# Nanobody interface with PH domain-containing protein DDB_G0287875

The target is PH domain-containing protein DDB_G0287875 from Dictyostelium discoideum.

Target sequence, possibly a single domain of the protein: SKGKSGWLLRKRPGRYDKLYSVSKADKYLRLYENEDTDNDPLYELSLENSIIELKQDLHLQLTLGNSERYIFTHESESEIVSWAQELQATMN

Starting nanobody, numbered sequentially along the chain: AVQLQASGGGFVQPGGSLRLSCAASGFTFTSDSMGWFRQAPGKEREFVSDIDEGGFDIDYADSVKGRFTISRDNSKNTVYLQMNSLRAEDTATYYCARYEFRDDAYDIWGQGTQVTVSS

Here is the predicted structure of the unmutated complex.
């Protein structure tokens, strides 16, 4: 995997937050407030022992090894599918 | 089944402090968004604060900002509400609740704990 960067919508109660998301070979998904990745990420999510599920409603569910559950989507079906494939490839 | 148990309520004078706890238990537990709500007699239940799965994204109702602090300890499956500078208007039954994304709603509720602020 070459990694992936791009915007994702993170599901929160009653809303979605737009987060700039970066996946690299180090098996972390980093979520930033904006594209300026020189700043610290808002979230640094370890993909080790995680479960990635793309649901029928095109919500990507990421359950971390510590049982934290994060829900993402995108307006583009092809983009959210690509993210699911990238994250799964990174874990393999 | 998941059960939530809120505790820590009591009687306190204006200006005082209380710390509420919400312990989660059940057969299978995932770390989810958790919220605190309150309901005074004759009023609709209102949002107080919530905290996301990892403890990074926190919201407060305007009426409690700067006085209340939500936190969580996922190793204990517990969420807390530190309430400072309490006022008579904070008198209510306080409930904790767990978010369910499939319904986009807080739909698992604990029994409330009474907070009474009176001179």
């Amino acid at each position: 995997s070459k990694g992936k960067s791009g915007w994702l919508l993170r599901k929160r109660p009653g809303r979605y937050d737009k987060l700039y998301s970066v996946s690299k070979a180090d098996k972390y998904l980093r979520l930033y407030e904006n594209e300026d990745t020189d700043n610290d990420p808002l979230y640094e999510l370890s993909l080790e022992n995680s479960i990635i599920e793309l649901k029928q409603d095109l919500h990507l569910q990421l359950t971390l090894g510590n049982s934290e559950r994060y829900i993402f989507t995108h307006e583009s079906e092809s983009e959210i599918v690509s993210w699911a494939q990238e994250l799964q490839a990174t874990m393999n | 089944a998941v059960q939530l148990q809120a505790s820590g309520g009591g009687f306190v004078q204006p200006g005082g402090s209380l710390r509420l706890s919400c312990a989660a238990s059940g057969f299978t537990f995932t770390s989810d968004s958790m919220g605190w709500f309150r309901q005074a007699p004759g009023k609709e239940r209102e949002f107080v604060s919530d905290i996301d799965e990892g403890g990074f994204d926190i919201d407060y109702a305007d009426s409690v900002k700067g006085r209340f602090t939500i936190s969580r300890d996922n190793s204990k499956n517990t969420v807390y509400l530190q309430m400072n500078s309490l006022r008579a208007e904070d008198t209510a039954t306080y409930y904790c609740a767990r978010y369910e994304f499939r319904d986009d709603a807080y739909d698992i509720w604990g029994q409330g704990t009474q907070v009474t602020v009176s001179s």

Every structure and binding outcome here is a prediction, with no laboratory measurement behind it.

## CDR1 and CDR2 against the target strands

Binder mutant D32N is predicted to bind far better than the starting design and becomes the parent sequence. In CDR1, D32 forms a salt bridge with target R69, whereas N32 only grazes that arginine. Its neighbours take up contacts instead: binder T30 settles against target S67 and E68, and the backbone of binder S31 hydrogen-bonds to R69, although S31 no longer rests on E68. A close approach between two positive charges, binder R98 and target R69, also disappears. The reseated loop and reduced repulsion are probably worth more than the lost salt bridge.

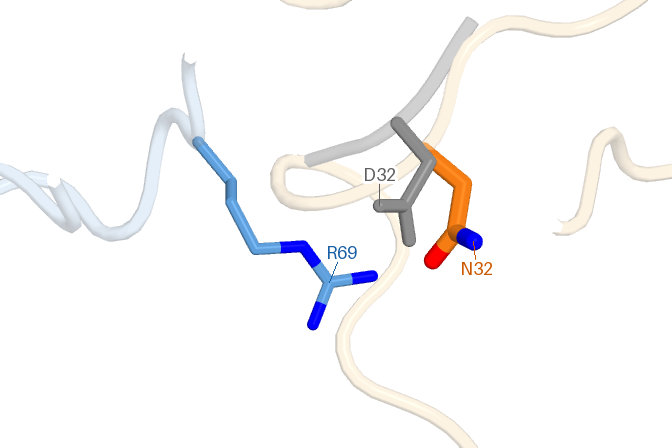
Binder mutation D32N beside target R69, with the old side chain in gray, the new one in orange and the target residue in blue. Each close-up shows one of several predicted models, with close polar atoms joined by dashes; some don't hold up in repeat predictions, and the text doesn't count them.

With D52E+F56I, both in CDR2, the nanobody is predicted to bind worse, so the parent sequence stays. Binder E52 keeps the salt bridge that D52 makes with target R10, and adds packing and a hydrogen bond with target Y43. Binder I56 lies against Y43 much as F56 does. Elsewhere, binder T30 trades its contact with target E68 for a hydrogen bond to the backbone of target N66, and binder F101 reaches target R69. These contacts do not explain the decline.

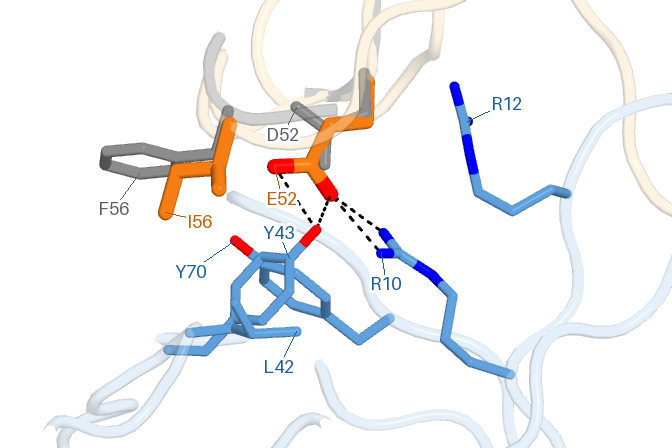
Binder mutations D52E+F56I with target R10, R12, L42, Y43 and Y70.

D52E alone is predicted to be severely damaging and is set aside. The parent has a salt bridge from binder D52 to target R10, but this mutant cannot be placed reliably on the target. Glutamate has the same charge as aspartate and one more methylene, which suggests that the reach of the acid matters here. The penalty is smaller when F56I is also present, for reasons that are unclear.

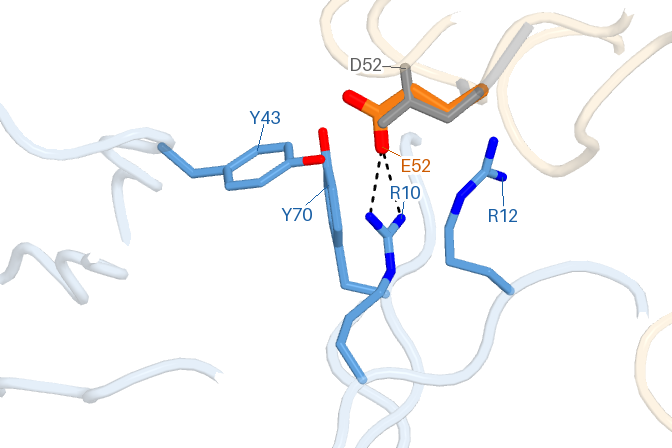
Binder mutation D52E with target R10, R12, Y43 and Y70.

S33Y+F101W, which enlarges one side chain in CDR1 and another in CDR3, is predicted to bind far worse and is not kept. Binder S33 hydrogen-bonds to target R12, while Y33 leans on target P13. Binder F101 sits on target Q61 and I71, while W101 lies against target K11, R12 and I71. The whole nanobody shifts, gaining salt bridges in CDR2 but losing the hold of binder T30 and S31 on target S67. Added bulk may force this shift, but the mutant does not separate the two substitutions.

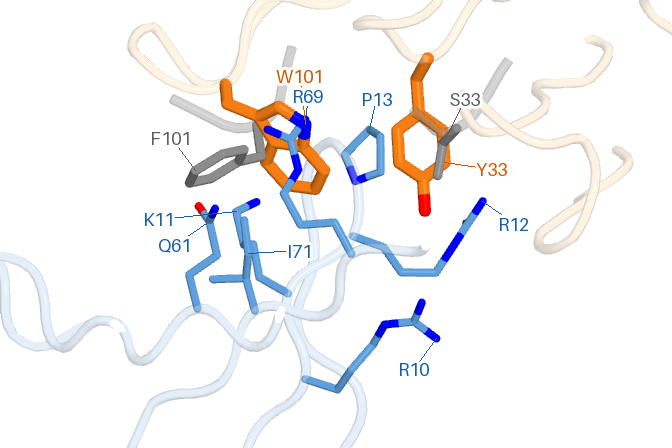
Binder mutations S33Y+F101W among target residues including K11, R12, P13, Q61 and I71.

The CDR2 pair E53S+F56H is predicted to be advantageous, and both mutations join the parent sequence. Binder E53 forms a salt bridge with target R10 and lies along target E68 and R69. The shorter S53 instead hydrogen-bonds to the backbone of R69, while binder H56 preserves the ring contact that F56 makes with target Y43. A small hydroxyl side chain may fit beside this strand more easily than a long acid, although either mutation could account for the gain.

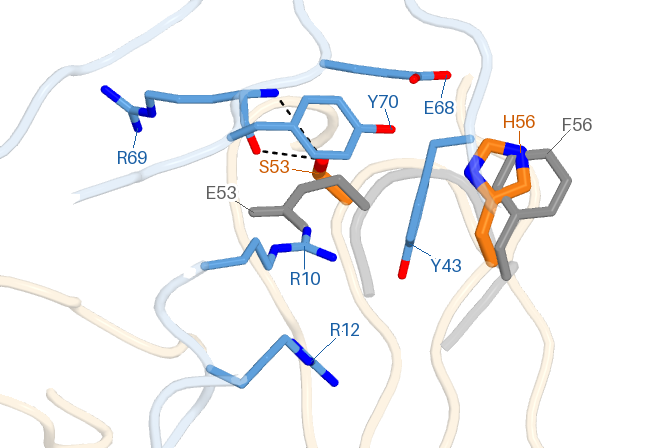
Binder mutations E53S+F56H with target R10, R12, Y43, E68, R69 and Y70.

## CDR3 aromatics and the edge of CDR1

Adding a hydroxyl in CDR3 through F101Y is predicted to be highly damaging, and the parent keeps its phenylalanine. Binder F101 covers target Q61 and I71. The mutant adopts a different pose, in which Y101 rests on target P13 and R15, hydrogen-bonds to the P13 backbone and uses its own backbone to bond with target R12. One possible reason is that the original site offers no room or partner for a hydroxyl at the tip of the ring.

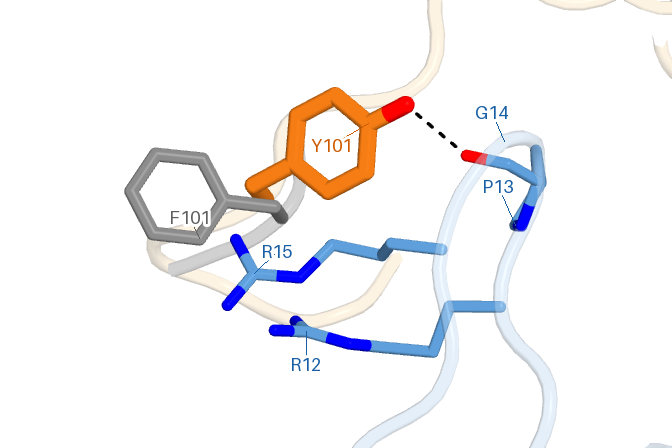
Binder mutation F101Y near target R12, P13, G14 and R15, with the parent overlaid on the mutant's pose.

T28L, in CDR1, is predicted to be tolerated, with essentially no change in binding, and is not carried forward. Binder T28 only brushes target S67, and the larger leucine makes fuller contact with it. A small polar serine offers little hydrophobic surface to bury, which may be why the extra contact earns nothing.

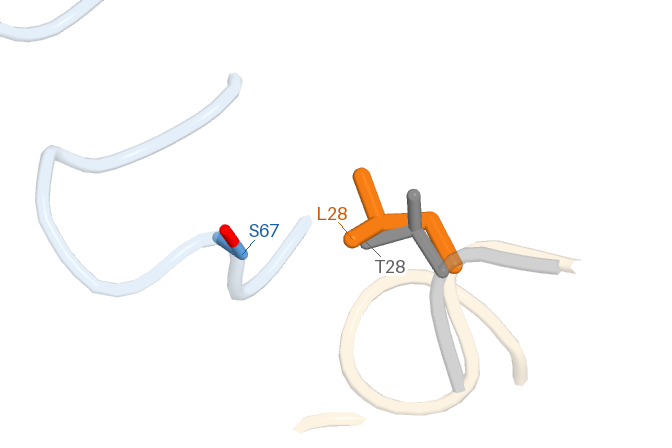
Binder mutation T28L beside target S67.

The F101M mutant is predicted to bind worse, leaving the parent sequence as it is. Binder M101 still touches target I71 but exchanges target Q61 for H59, and binder D104 no longer lies against target K11. Methionine is hydrophobic but flexible, and it probably covers this strand surface less well than a flat, rigid ring.

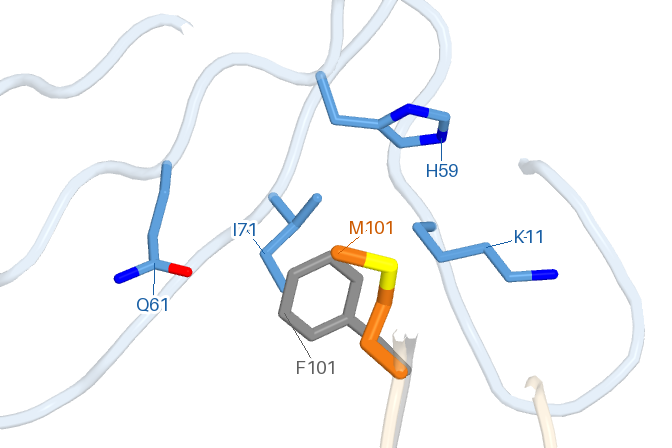
Binder mutation F101M with target K11, H59, Q61 and I71.

Further along CDR3, Y106H is predicted to bind far worse and is dropped. Binder Y106 rests on target P13, as does binder Y99 in the starting design, whereas the histidine mutant has no dependable modelled pose. Aromatic faces pair well with proline rings, so the smaller, more polar imidazole may be a poor substitute on this target loop.

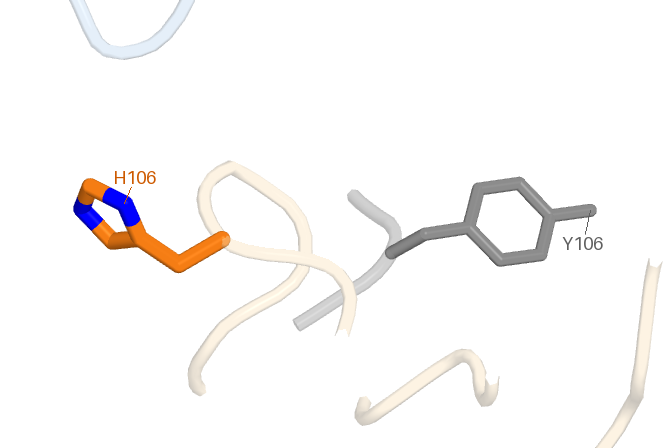
Binder mutation Y106H, with the parent overlaid on the mutant's pose.

F101W, now on its own, is predicted to bind better and enters the parent sequence. Where binder F101 covers target Q61 and I71, W101 spreads over target K55, H59 and I71 and hydrogen-bonds to Q61. The broader ring and its NH donor apparently outweigh a new close approach between binder R102 and target K55. Unlike tyrosine, tryptophan carries its polar group on the side of the ring system, which may suit the site better. The result also points to S33Y as the likelier problem in S33Y+F101W, although the parent sequences differ.

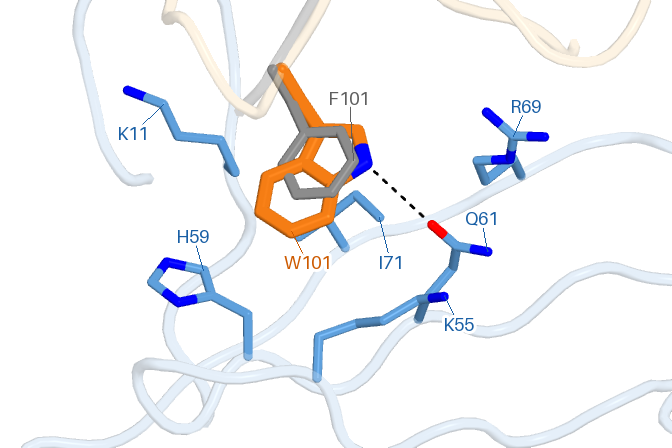
Binder mutation F101W with target K11, K55, H59, Q61, R69 and I71.

## Around the basic strand, target R10 to R12

T28Q+S53Y+D104Q changes all three CDRs; it is predicted to be severely damaging and is not retained. In the parent, binder T28 skims target S67, and binder S53 sits against target E68 while bonding to the backbone of target R69. Binder D104 forms a salt bridge with target K11 and a hydrogen bond to the backbone of target G14. The mutant yields no trustworthy pose for comparison. Crowding at position 53 and loss of charge at 104 are both plausible causes, but none of the three mutations is tested alone.

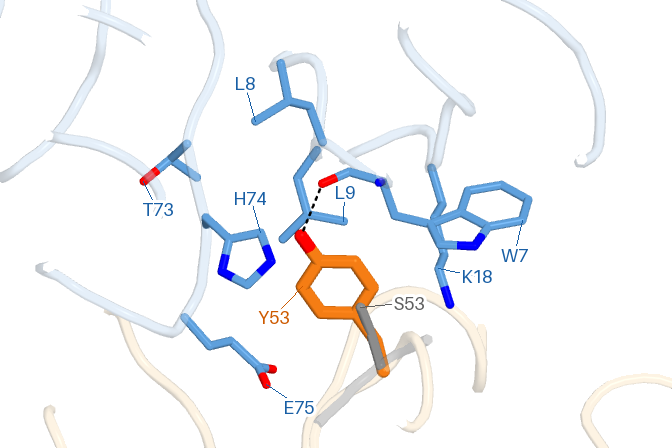
Binder mutation S53Y near target residues including W7, L8, L9, K18 and H74, with the parent overlaid on the mutant's pose.

With T30G+D52L+H56M, binding is predicted to be far worse, and the parent sequence stands. Binder G30 retains only a trace of the contact that T30 makes with target S67 and E68. Binder L52 cannot reproduce the salt bridge from D52 to target R10 and lies on target R12 and P13, while binder M56 stays against target Y43 like H56. Binder D57 picks up R10 and Y43, but R12 loses its salt bridge with binder D50 and its hydrogen bonds with binder S33 and the D57 backbone. Disruption of this polar network probably matters, though the blame cannot be assigned to one mutation.

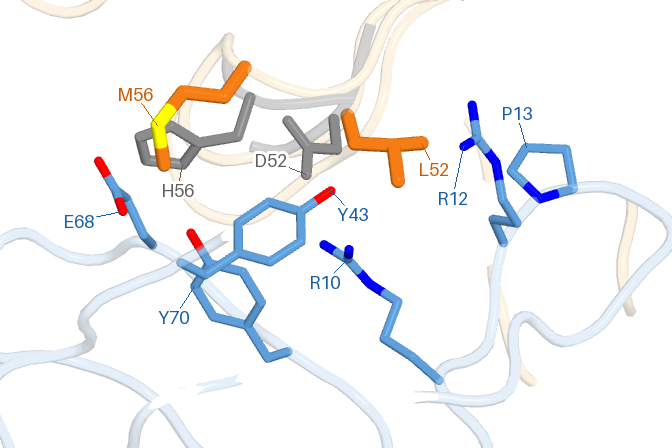
Binder mutations D52L+H56M with target R10, R12, P13, Y43, E68 and Y70.

T30S+S33Q+G54S is predicted to bind slightly better and becomes the parent sequence. Binder S30 touches target S67 and E68 more lightly than T30 does, and binder S54, like the glycine it replaces, hardly meets the target. Binder Q33 keeps the hydrogen bond that S33 makes to target R12 and adds one to the backbone of target K11. Nearby, binder D52 gains contact with R12 and a hydrogen bond to target Y43, and binder D57 swaps a salt bridge with target R15 for one with R10. Binder R102 also ceases to sit close to target R69. The richer polar network may explain the small gain, which belongs to the three mutations as a set.

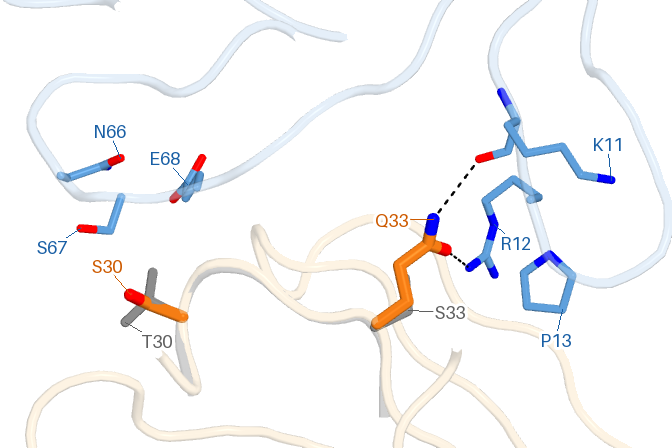
Binder mutations T30S+S33Q with target K11, R12, P13, N66, S67 and E68.

Placing two tryptophans in CDR2, I51W+D52W, is predicted to be highly damaging, and neither is kept. Binder I51 only grazes target R12, and W51 finds no consistent target contact. Binder W52 lies on target R12 and P13, giving up the salt bridge to target R10 and the hydrogen bond to target Y43 that D52 makes. Binder S53 and D57 form new hydrogen bonds, but binder Q33 loses both of its bonds to the target and binder D50 loses its salt bridge with R12. The resemblance to the mutant containing D52L suggests that a hydrophobic residue at 52 upsets the network, although W51 may also distort the loop.

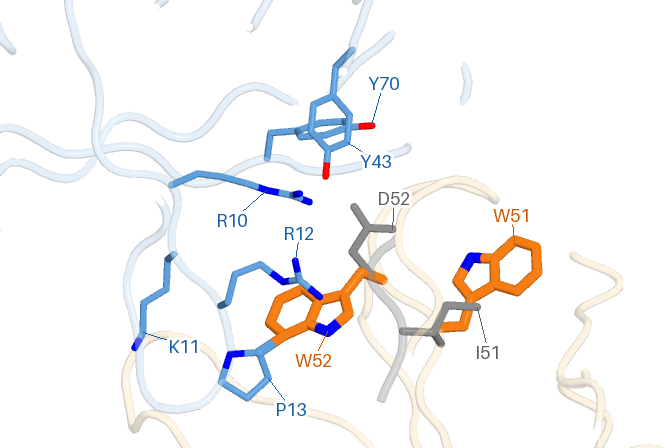
Binder mutations I51W+D52W with target R10, K11, R12, P13, Y43 and Y70.

## The interface as a whole

The best design of the series carries T30S+D32N+S33Q+E53S+G54S+F56H+F101W. It is predicted to bind far better than the starting nanobody, and its interface is modelled with confidence.

Final sequence: AVQLQASGGGFVQPGGSLRLSCAASGFTFSSNQMGWFRQAPGKEREFVSDIDSSGHDIDYADSVKGRFTISRDNSKNTVYLQMNSLRAEDTATYYCARYEWRDDAYDIWGQGTQVTVSS

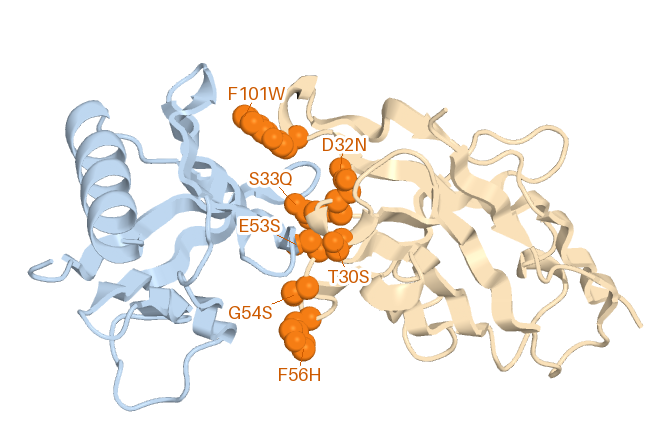
The whole final complex, with the target in pale blue, the binder in pale orange and the side chains that differ from the start as orange spheres.

The predictions favor an acidic, polar binder surface opposite target R10, K11, R12 and R15. Binder D50, D52, D57 and D59 pair with the arginines, D104 pairs with the lysine, and Q33 adds hydrogen bonds. Position 52 appears to need aspartate in particular, since every mutant replacing it is predicted to bind worse, even with glutamate.

Along target S67 to R69, the predictions favor small, neutral, polar binder residues: asparagine rather than aspartate at 32, and serines at 31 and 53 that bond to the target backbone. In CDR3 they favor aromatic rings, with binder Y99 and Y106 on target P13 and binder W101 across target K55, H59 and I71. Phenylalanine is the next best residue tried at 101.

The binder changes to avoid are tyrosine or methionine at 101, histidine at 106 and replacement of D52. Bulky aromatics at 33, 51 or 53 and loss of the acid at 104 also look unfavorable, though that evidence comes only from combined mutants.